# Reading a minibinder interface on PhoB

The surface the binder covers on PhoB, the phosphate regulon transcriptional regulatory protein from Deferribacterales, consists of a helix near the start of the chain and the loops and helix end beside it. It mixes hydrophobic side chains with charged ones, many of them acidic. The binder has 79 residues and faces this surface with its first and third helices.

Target sequence: MNKTVLIVDDDKEICELLNMFLTLEKYNVISANTGMEGLDKFRSDKFDVILLDISLPDINGQQLCKLIRQESDIPIIMVSTNDSVSDKVICLEYGADDYISKPFENMELIARIKAVLRRSDKHIEVNDDSENGIINFQGLKIDYSERHVTTHNNIPVNLTPKEFELLVYFAKNAGETLNRDTIIEDLWGKNTLYRWSRSLDVHIQNLRQKIEKNPKNPSIIQTVSGIGYKIAK

Starting binder: DDEERRRFKRKMKRIVRRMREKFNSEEHSEEGEEFIEDMEEALDEADDSDEDDEKETLNEFFNLFFKFLFEFKAERRRQ

The predicted pose of the binder on its target:
């Protein structure tokens, strides 16, 4: 069964172009030309990923992302003609999984779609001694198959797909200093993610807000200045 | 699969033909004409290519077409 993409973009020519190329890449594609149409379709059908333009005629796409996130953890890639740092930060804070600027190359879009779908479709296997896909790590109980995280006090921690993937990635590499470029390549793919290192930083910040006792003085996810990030054993 | 590819190429050729007609009816820059020629060449190359080269050529068509749409809108705003 091919994965289904919802495109929410008021530019009908862009929607037609994306439909043509995503169909060639074996995706089913449904388009909406307003934010309300997009929301209605999201609620009426099943989708595997949403491409959501920020500039819509009836509602700010960033606010629409927030509304969808309140109902679903479906992967969302924000699309914008503006490469401003503030727009990227706001999109990611509102729960978007990734961000891409127009004009983009087809292979960049495909790589980002594949990356978010990879995270959404599977529990992440860890080669440690946990027998049911559950590990305890840094005072967190991580259930890979159910994609659930709780504190040791059994308080749920709600993570987006990317935040969960980051946590698992760090857990697999506990004790290692991970170079920023390596993290980006492993989680977002090669080629286009070198330009999106700030996307990593925002996802790290959001993850810290959810799992650290004191996000401003983190003890679980540590910054290694000039290099990247490290998670303590 | 071959039939789906032929259908896809026919749609792309219709789009490029419409763009060519739009360009002919509107005075446009030498860059716009060169872009349309590049798109037409990419489609002809895809017809003559094997499957792997065809896919790469069609991806290049997407990149050219998308870039043109973006730059065409930016050019209008400067006027």
């Amino acid at each position: 069964m091919n994965k289904t993409v919802l495109i929410v973009d008021d530019d009908k020519e862009i929607c037609e172009l994306l439909n043509m190329f995503l169909t060639l890449e074996k995706y089913n594609v449904i388009s909406a030309n307003t934010g309300m149409e997009g929301l209605d379709k999201f609620r009426s059908d099943k989708f595997d990923v949403i491409l959501l333009d920020i500039s819509l005629p009836d509602i700010n796409g960033q606010q629409l992302c927030k509304l969808i996130r309140q109902e679903s953890d479906i992967p969302i890639i924000m699309v914008s003609t503006n490469d401003s740092v503030s727009d990227k930060v706001i999109c990611l804070e509102y729960g978007a999984d990734d961000y891409i600027s127009k004009p983009f190359e087809n292979m960049e879009l495909i790589a980002r779609i594949k990356a978010v779908l990879r995270r959404s479709d599977k529990h992440i296997e860890v080669n440690d001694d946990s027998e049911n896909g559950i590990i305890n790590f840094q005072g967190l109980k991580i259930d890979y198959s159910e994609r659930h995280v709780t504190t040791h006090n059994n308080i749920p921690v709600n993570l987006t797909p990317k935040e969960f993937e980051l946590l698992v990635y760090f857990a697999k590499n506990a004790g290692e200093t991970l170079n920023r470029d390596t993290i980006i390549e492993d989680l977002w793919g090669k080629n286009t993610l070198y330009r999106w290192s700030r996307s990593l930083d925002v996802h790290i910040q959001n993850l810290r807000q959810k799992i650290e006792k004191n996000p401003k003085n983190p003890s679980i996810i540590q910054t290694v200045s000039g290099i990247g990030y490290k998670i303590a054993k | 699969d071959d039939e789906e590819r032929r259908r896809f190429k026919r749609k792309m050729k219709r789009i490029v033909r419409r763009m060519r007609e739009k360009f002919n009816s509107e005075e446009h820059s030498e860059e716009g004409e060169e872009f349309i020629e590049d798109m037409e060449e990419a489609l002809d190359e895809a017809d003559d290519s094997d499957e792997d080269d065809e896919k790469e050529t069609l991806n290049e068509f997407f990149n050219l077409f998308f870039k043109f749409l973006f730059e065409f809108k930016a050019e209008r705003r400067r006027q």

All structures and effects described here are computed, and none is measured. Each design is built on the reference, the best binder so far, and compared with it. Swaps always refer to binder residues.

## Design 1: F61I + F66A

Carrying F61I + F66A, the binder is predicted to bind worse than the reference, which stays in place. F61 has no steady target contact, whereas F66, on helix 3, lies against target I14, L17, K102, P103 and F104. The variant has no reliable pose to inspect. Alanine plausibly leaves that patch unfilled, although F61I may contribute too.

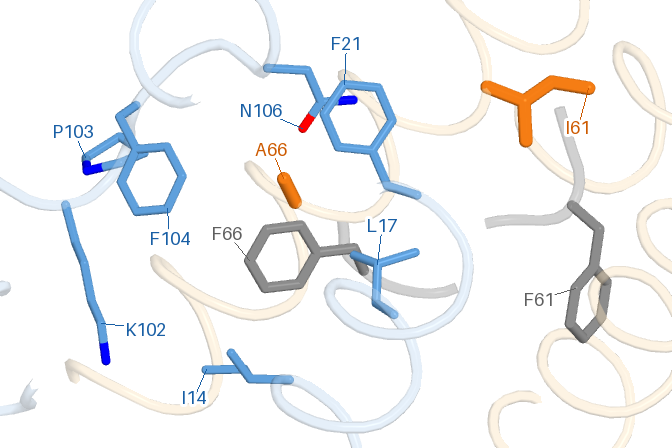
F61I + F66A near target I14, L17, F21 and F104, with old side chains gray, new ones orange and target residues blue. Each close-up shows one of several predicted models, with close polar atoms joined by dashes; some don't hold up in repeat predictions, and the text doesn't count them.

## Design 2: F65L

F65L makes no predicted difference to binding and is not retained. Leucine touches target L17 just as phenylalanine does, suggesting that this contact needs no aromatic ring. Elsewhere, hydrogen bonds to target N106 appear, while salt bridges to target E25 and K26 disappear.

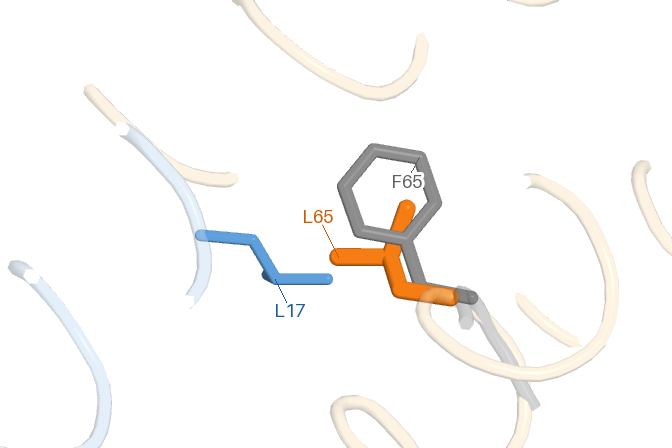
F65L beside target L17.

## Design 3: F8I + F62M

The F8I + F62M variant brings no predicted gain or loss, so the reference stands. On helix 1, isoleucine preserves the contacts of F8 with target M20 and L24. On helix 3, methionine keeps target L17 and F21 and adds M20, but gives up L18, F104 and N106. A level result can mean two harmless swaps or two that cancel.

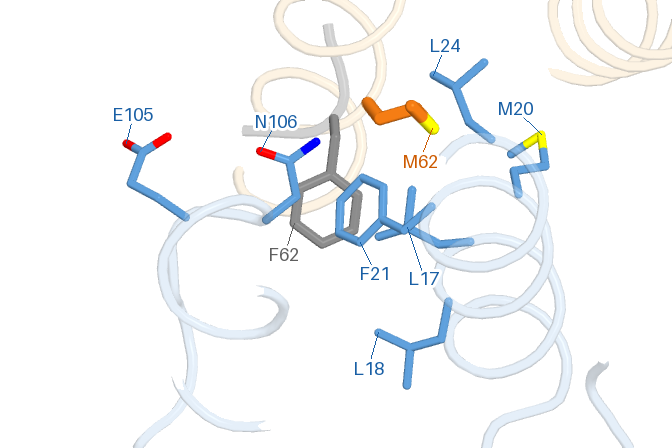
F62M among target L17, L18, M20, F21 and N106.

## Design 4: N59K + F62M

With N59K + F62M, predicted binding is impaired, and the pair is discarded. In the reference, N59 hydrogen-bonds to target N106 and rests against M107. Lysine is longer and cannot accept a hydrogen bond as an amide can. Since design 3 tolerates F62M, suspicion falls on N59K, but the accompanying swap differs and the new pose is too uncertain to check.

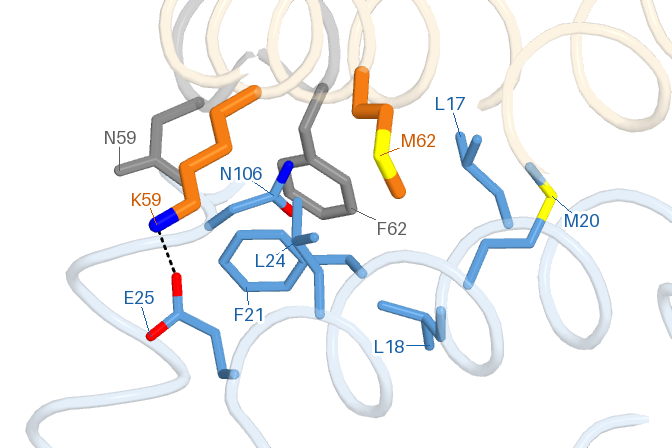
N59K + F62M near target L17, F21, E25 and N106.

## Design 5: F61Y + N63H

F61Y + N63H is expected to weaken binding and is left behind. N63 sits against target E105 and hydrogen-bonds to the backbone of N106. A histidine ring may fit that geometry poorly, or the hydroxyl added at 61, previously without a steady contact, may interfere. No dependable pose emerges to distinguish these possibilities.

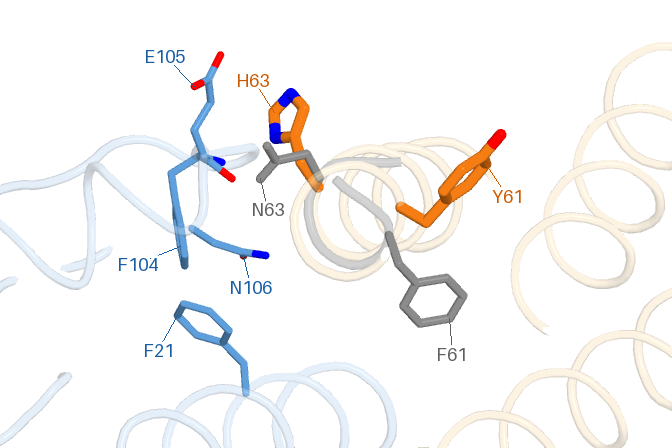
F61Y + N63H near target F21, F104, E105 and N106.

## Design 6: F66Q + F70Y

The F66Q + F70Y variant comes out about level in predicted binding and is not adopted. Glutamine loses target I14, L17 and K102, keeps P103 and hydrogen-bonds to the F104 backbone. At 70, tyrosine retains target T81 but releases K102 and P103. The binder shifts, bringing its M12 and I15 onto target L17, and this rearrangement may compensate for the lost packing.

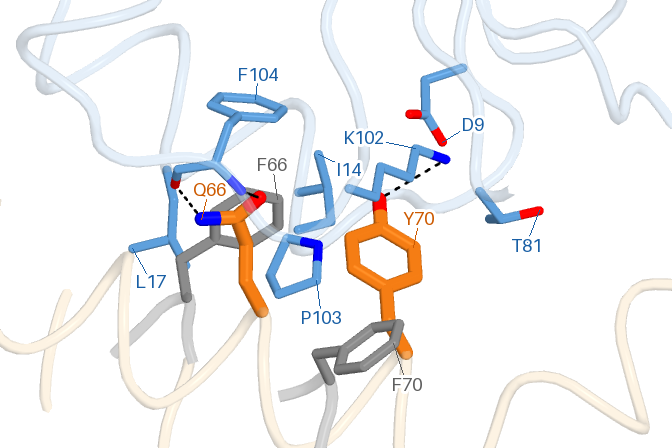
F66Q + F70Y near target I14, L17, T81, P103 and F104.

## Design 7: L58I + K73R

Carrying L58I + K73R, the binder is essentially unchanged in predicted binding, and the reference remains. Both swaps conserve chemistry. Position 58 only grazes target L24 with either side chain, and arginine keeps the salt bridge to target D11 while also lying against it. Binder K55 loses its bridge to target E25.

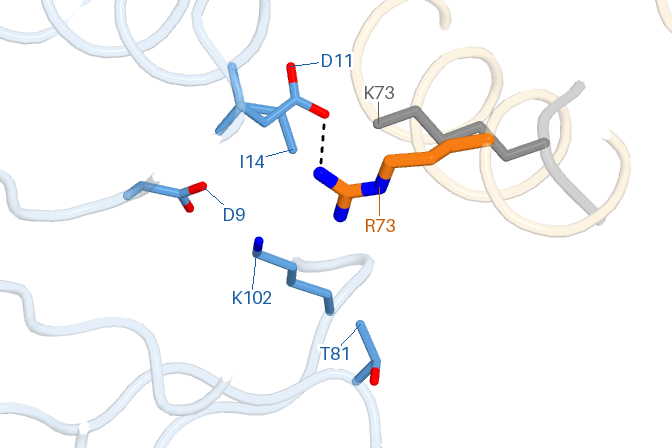
K73R near target D9, D11 and I14.

## Design 8: F8I

F8I improves predicted binding and gives a new reference. Isoleucine holds target M20 and L24 and adds T23. Nearby, binder E4 meets target T23, R5 meets L24 and K11 meets E16, while salt bridges to target K26 and E16 are lost.

A smaller hydrophobic side chain seems to let helix 1 settle better against the target helix. Because F8I helps alone, F62M probably cancels its benefit in design 3.

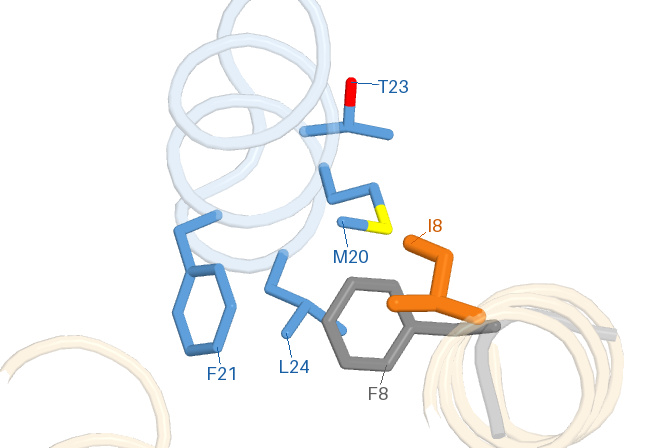
F8I against target M20, F21, T23 and L24.

## Design 9: L69K

The L69K variant is one to drop, with weaker predicted binding. Leucine lies against target E13, while lysine forms salt bridges with D11 and E13 and touches I14. However, binder K11 loses target E16, and binder M12 loses target F21. Exposed salt bridges often yield little, because charges must shed water to pair, and here they may not repay the disturbance along helix 1.

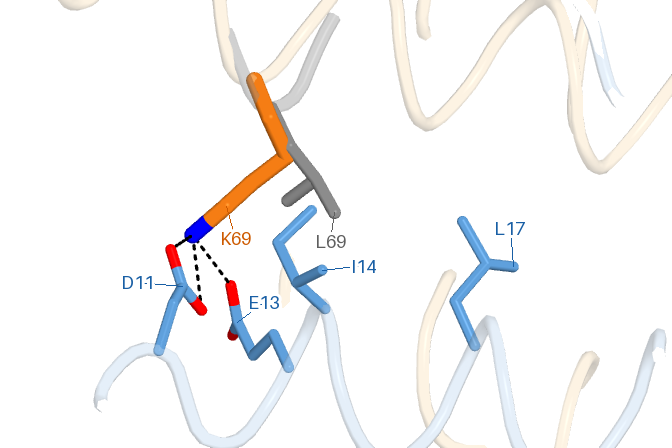
L69K near target D11, E13, I14 and L17.

## Design 10: L58K + F62L

With L58K + F62L, the binder is predicted to bind far worse, and neither swap is kept. L58 only brushes target F21 and L24, but F62 spans L17, L18, F21, F104, E105 and N106. Leucine may underfill this central site, while lysine puts a charge beside hydrophobic residues. The model cannot place the variant reliably, and either swap could be responsible.

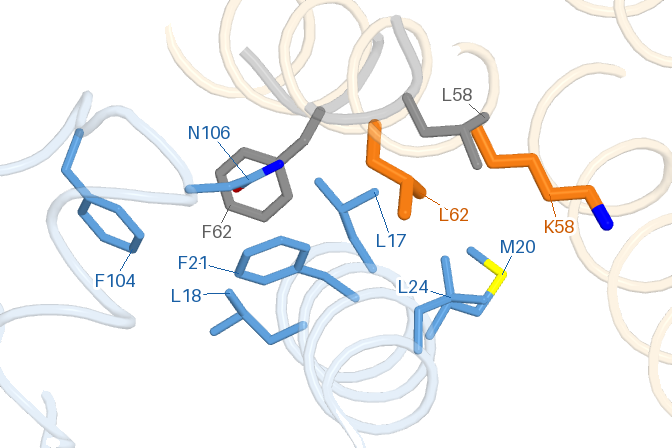
L58K + F62L near target L17, L18, F21, L24 and F104.

## Design 11: E4I + F66M

E4I + F66M strengthens predicted binding, and this design becomes the reference. At position 4, contact with target T23 becomes marginal. Methionine at 66 gives up target K102 but still covers I14, L17, P103 and F104, and binder L58 now rests on target F21. A flexible hydrophobic chain may suit this patch, though removing an acid near an acidic target could also help.

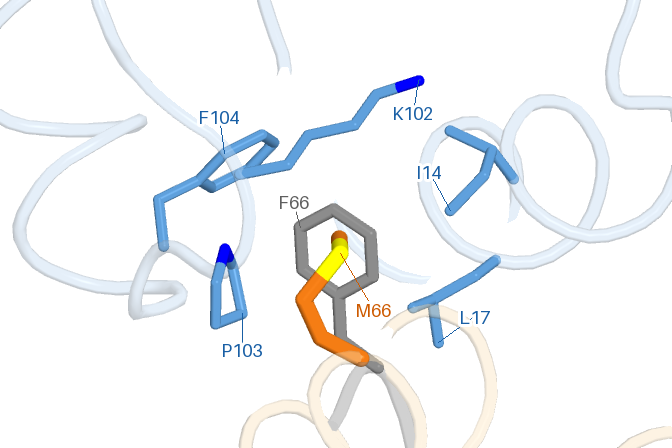
F66M against target I14, L17, K102, P103 and F104.

## Design 12: R5K + M66I

The R5K + M66I variant is rejected, with a large predicted loss of binding. Lysine keeps the contact of R5 with target L24. Isoleucine keeps target L17, P103 and F104 but no longer reaches I14, and binder M12 and L58 both leave target F21. Branching close to the backbone may seat helix 3 poorly, although M66I is not tested alone.

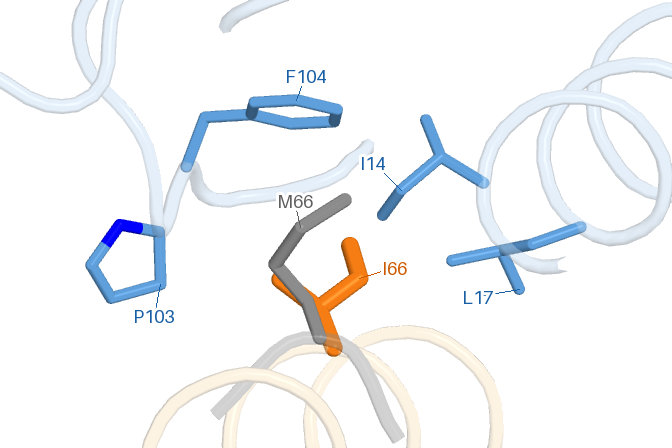
M66I near target I14, L17, P103 and F104.

## Design 13: L58V + M66K

Carrying L58V + M66K, the binder falls below the reference in predicted binding and is set aside. Valine touches target L24 instead of F21. Lysine keeps target L17 but trades I14 and P103 for hydrogen bonds to N106 and the F104 backbone. The pose shifts, binder M12 leaves target M20 and F21, and binder N59 loses its bond to N106. The new polar contacts apparently fail to cover these losses.

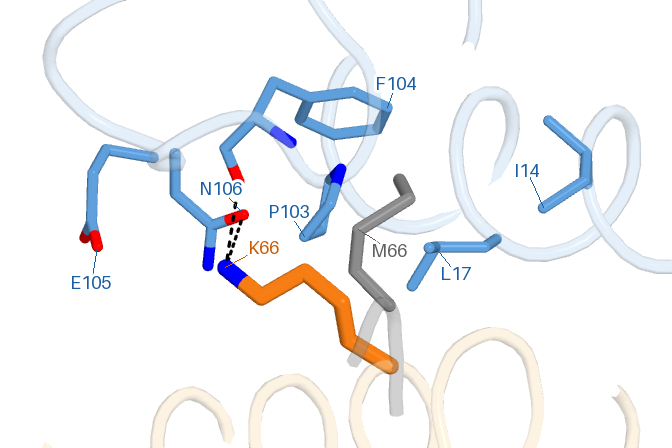
M66K near target I14, L17, F104 and N106.

## Design 14: F70V + K73R

F70V + K73R is predicted to improve binding, so the reference advances. Valine releases target T81 but stays on K102 and P103, suggesting that a large ring is unnecessary here. Arginine, with its broad charged group, bridges target E13 as well as D11, and binder K55 regains target E25. K73R brings no gain alongside L58I in design 7, so the benefit may come from valine or from the combination.

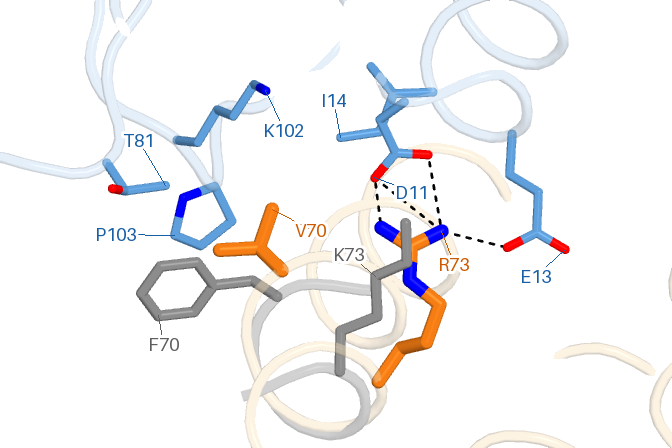
F70V + K73R near target D11, E13, T81, K102 and P103.

## Design 15: F65Y + E71R

The F65Y + E71R variant is a keeper, predicted to bind better, and takes over as the reference. Tyrosine preserves the contact with target L17, while arginine at 71 loses the glutamate's contact with target P103 and finds no steady partner. Elsewhere, binder R18 bridges target E16, R76 bridges D11, and R73 exchanges E13 for D10. A more positive helix may suit this acidic edge, but the two swaps are not separated.

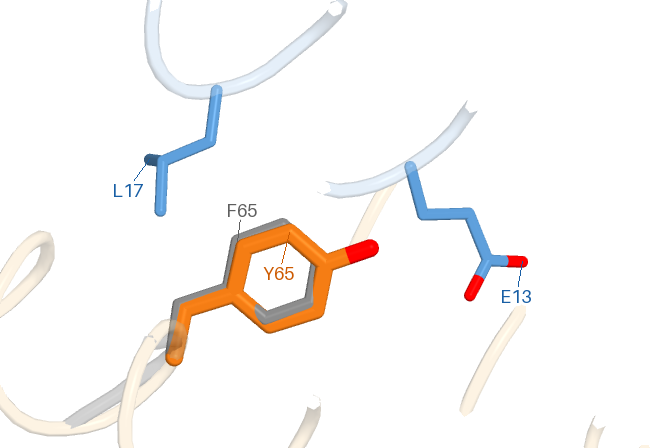
F65Y beside target E13 and L17.

## Design 16: R18I + M66K

With R18I + M66K, predicted binding falls sharply, and the reference holds. Isoleucine at 18 loses the salt bridge to target E16 and gains no steady contact. Lysine at 66 again hydrogen-bonds to target N106 and the F104 backbone, this time giving up all of methionine's packing. Binder M12 and L58 also leave target F21. Both designs with K66 fare worse, hinting that charge is unwelcome there, though each includes another swap.

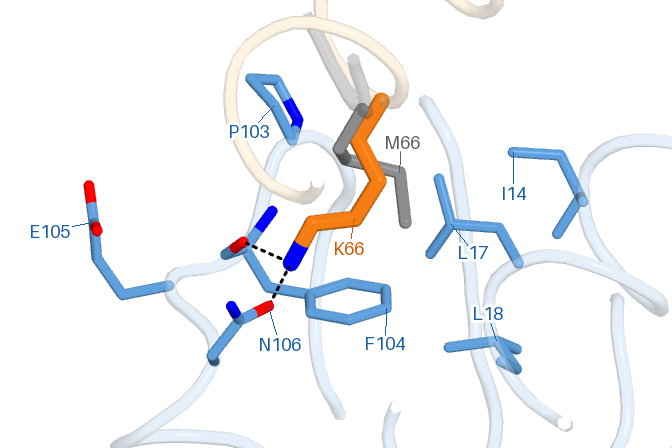
M66K near target I14, L17, P103, F104 and N106.

## The resulting binder

The best binder is design 15, which carries E4I + F8I + F65Y + F66M + F70V + E71R + K73R. It has a confidently modelled interface and is predicted to bind far better than the start.

Final binder: DDEIRRRIKRKMKRIVRRMREKFNSEEHSEEGEEFIEDMEEALDEADDSDEDDEKETLNEFFNLYMKFLVRFRAERRRQ

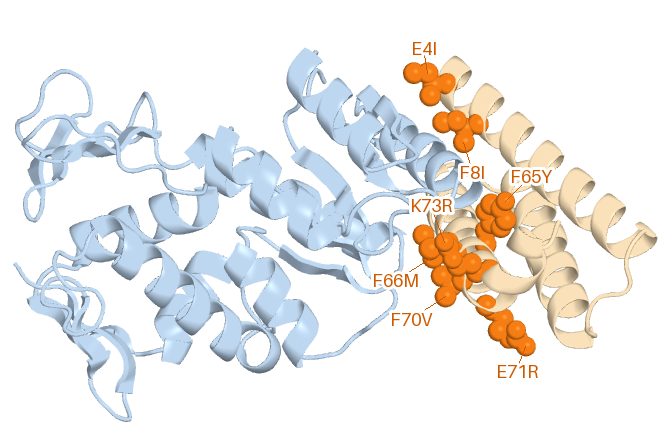
The whole final complex, with the target pale blue, the binder pale orange and side chains that differ from the start as orange spheres.

## What this target wants

The predictions favor a hydrophobic center. Binder F62 spans target L17, L18, F21 and F104, and no design replacing it comes out ahead. At 66, they favor methionine across target I14, L17, P103 and F104. Designs with alanine, isoleucine or lysine there fare worse, and one with glutamine holds level in a shifted pose, all with a second swap present.

On helix 1, isoleucine at 8 against target M20, T23 and L24 is the one gain traceable to a single swap. Binder M12 and L58 contact target F21, and several weaker designs lose this packing. Position 65 accepts leucine, phenylalanine or tyrosine, and valine suffices at 70.

Around this center, the predictions favor keeping the amides N59 and N63 by target N106. Positive residues suit the rim, with binder R18 facing target E16, K55 facing E25, and R73, R76 and R77 facing the cluster of D10, D11 and E13. Avoid carrying that charge inward to 69, and probably to 58 or 66, since extra polar contacts there do not appear to make up for disturbed hydrophobic packing.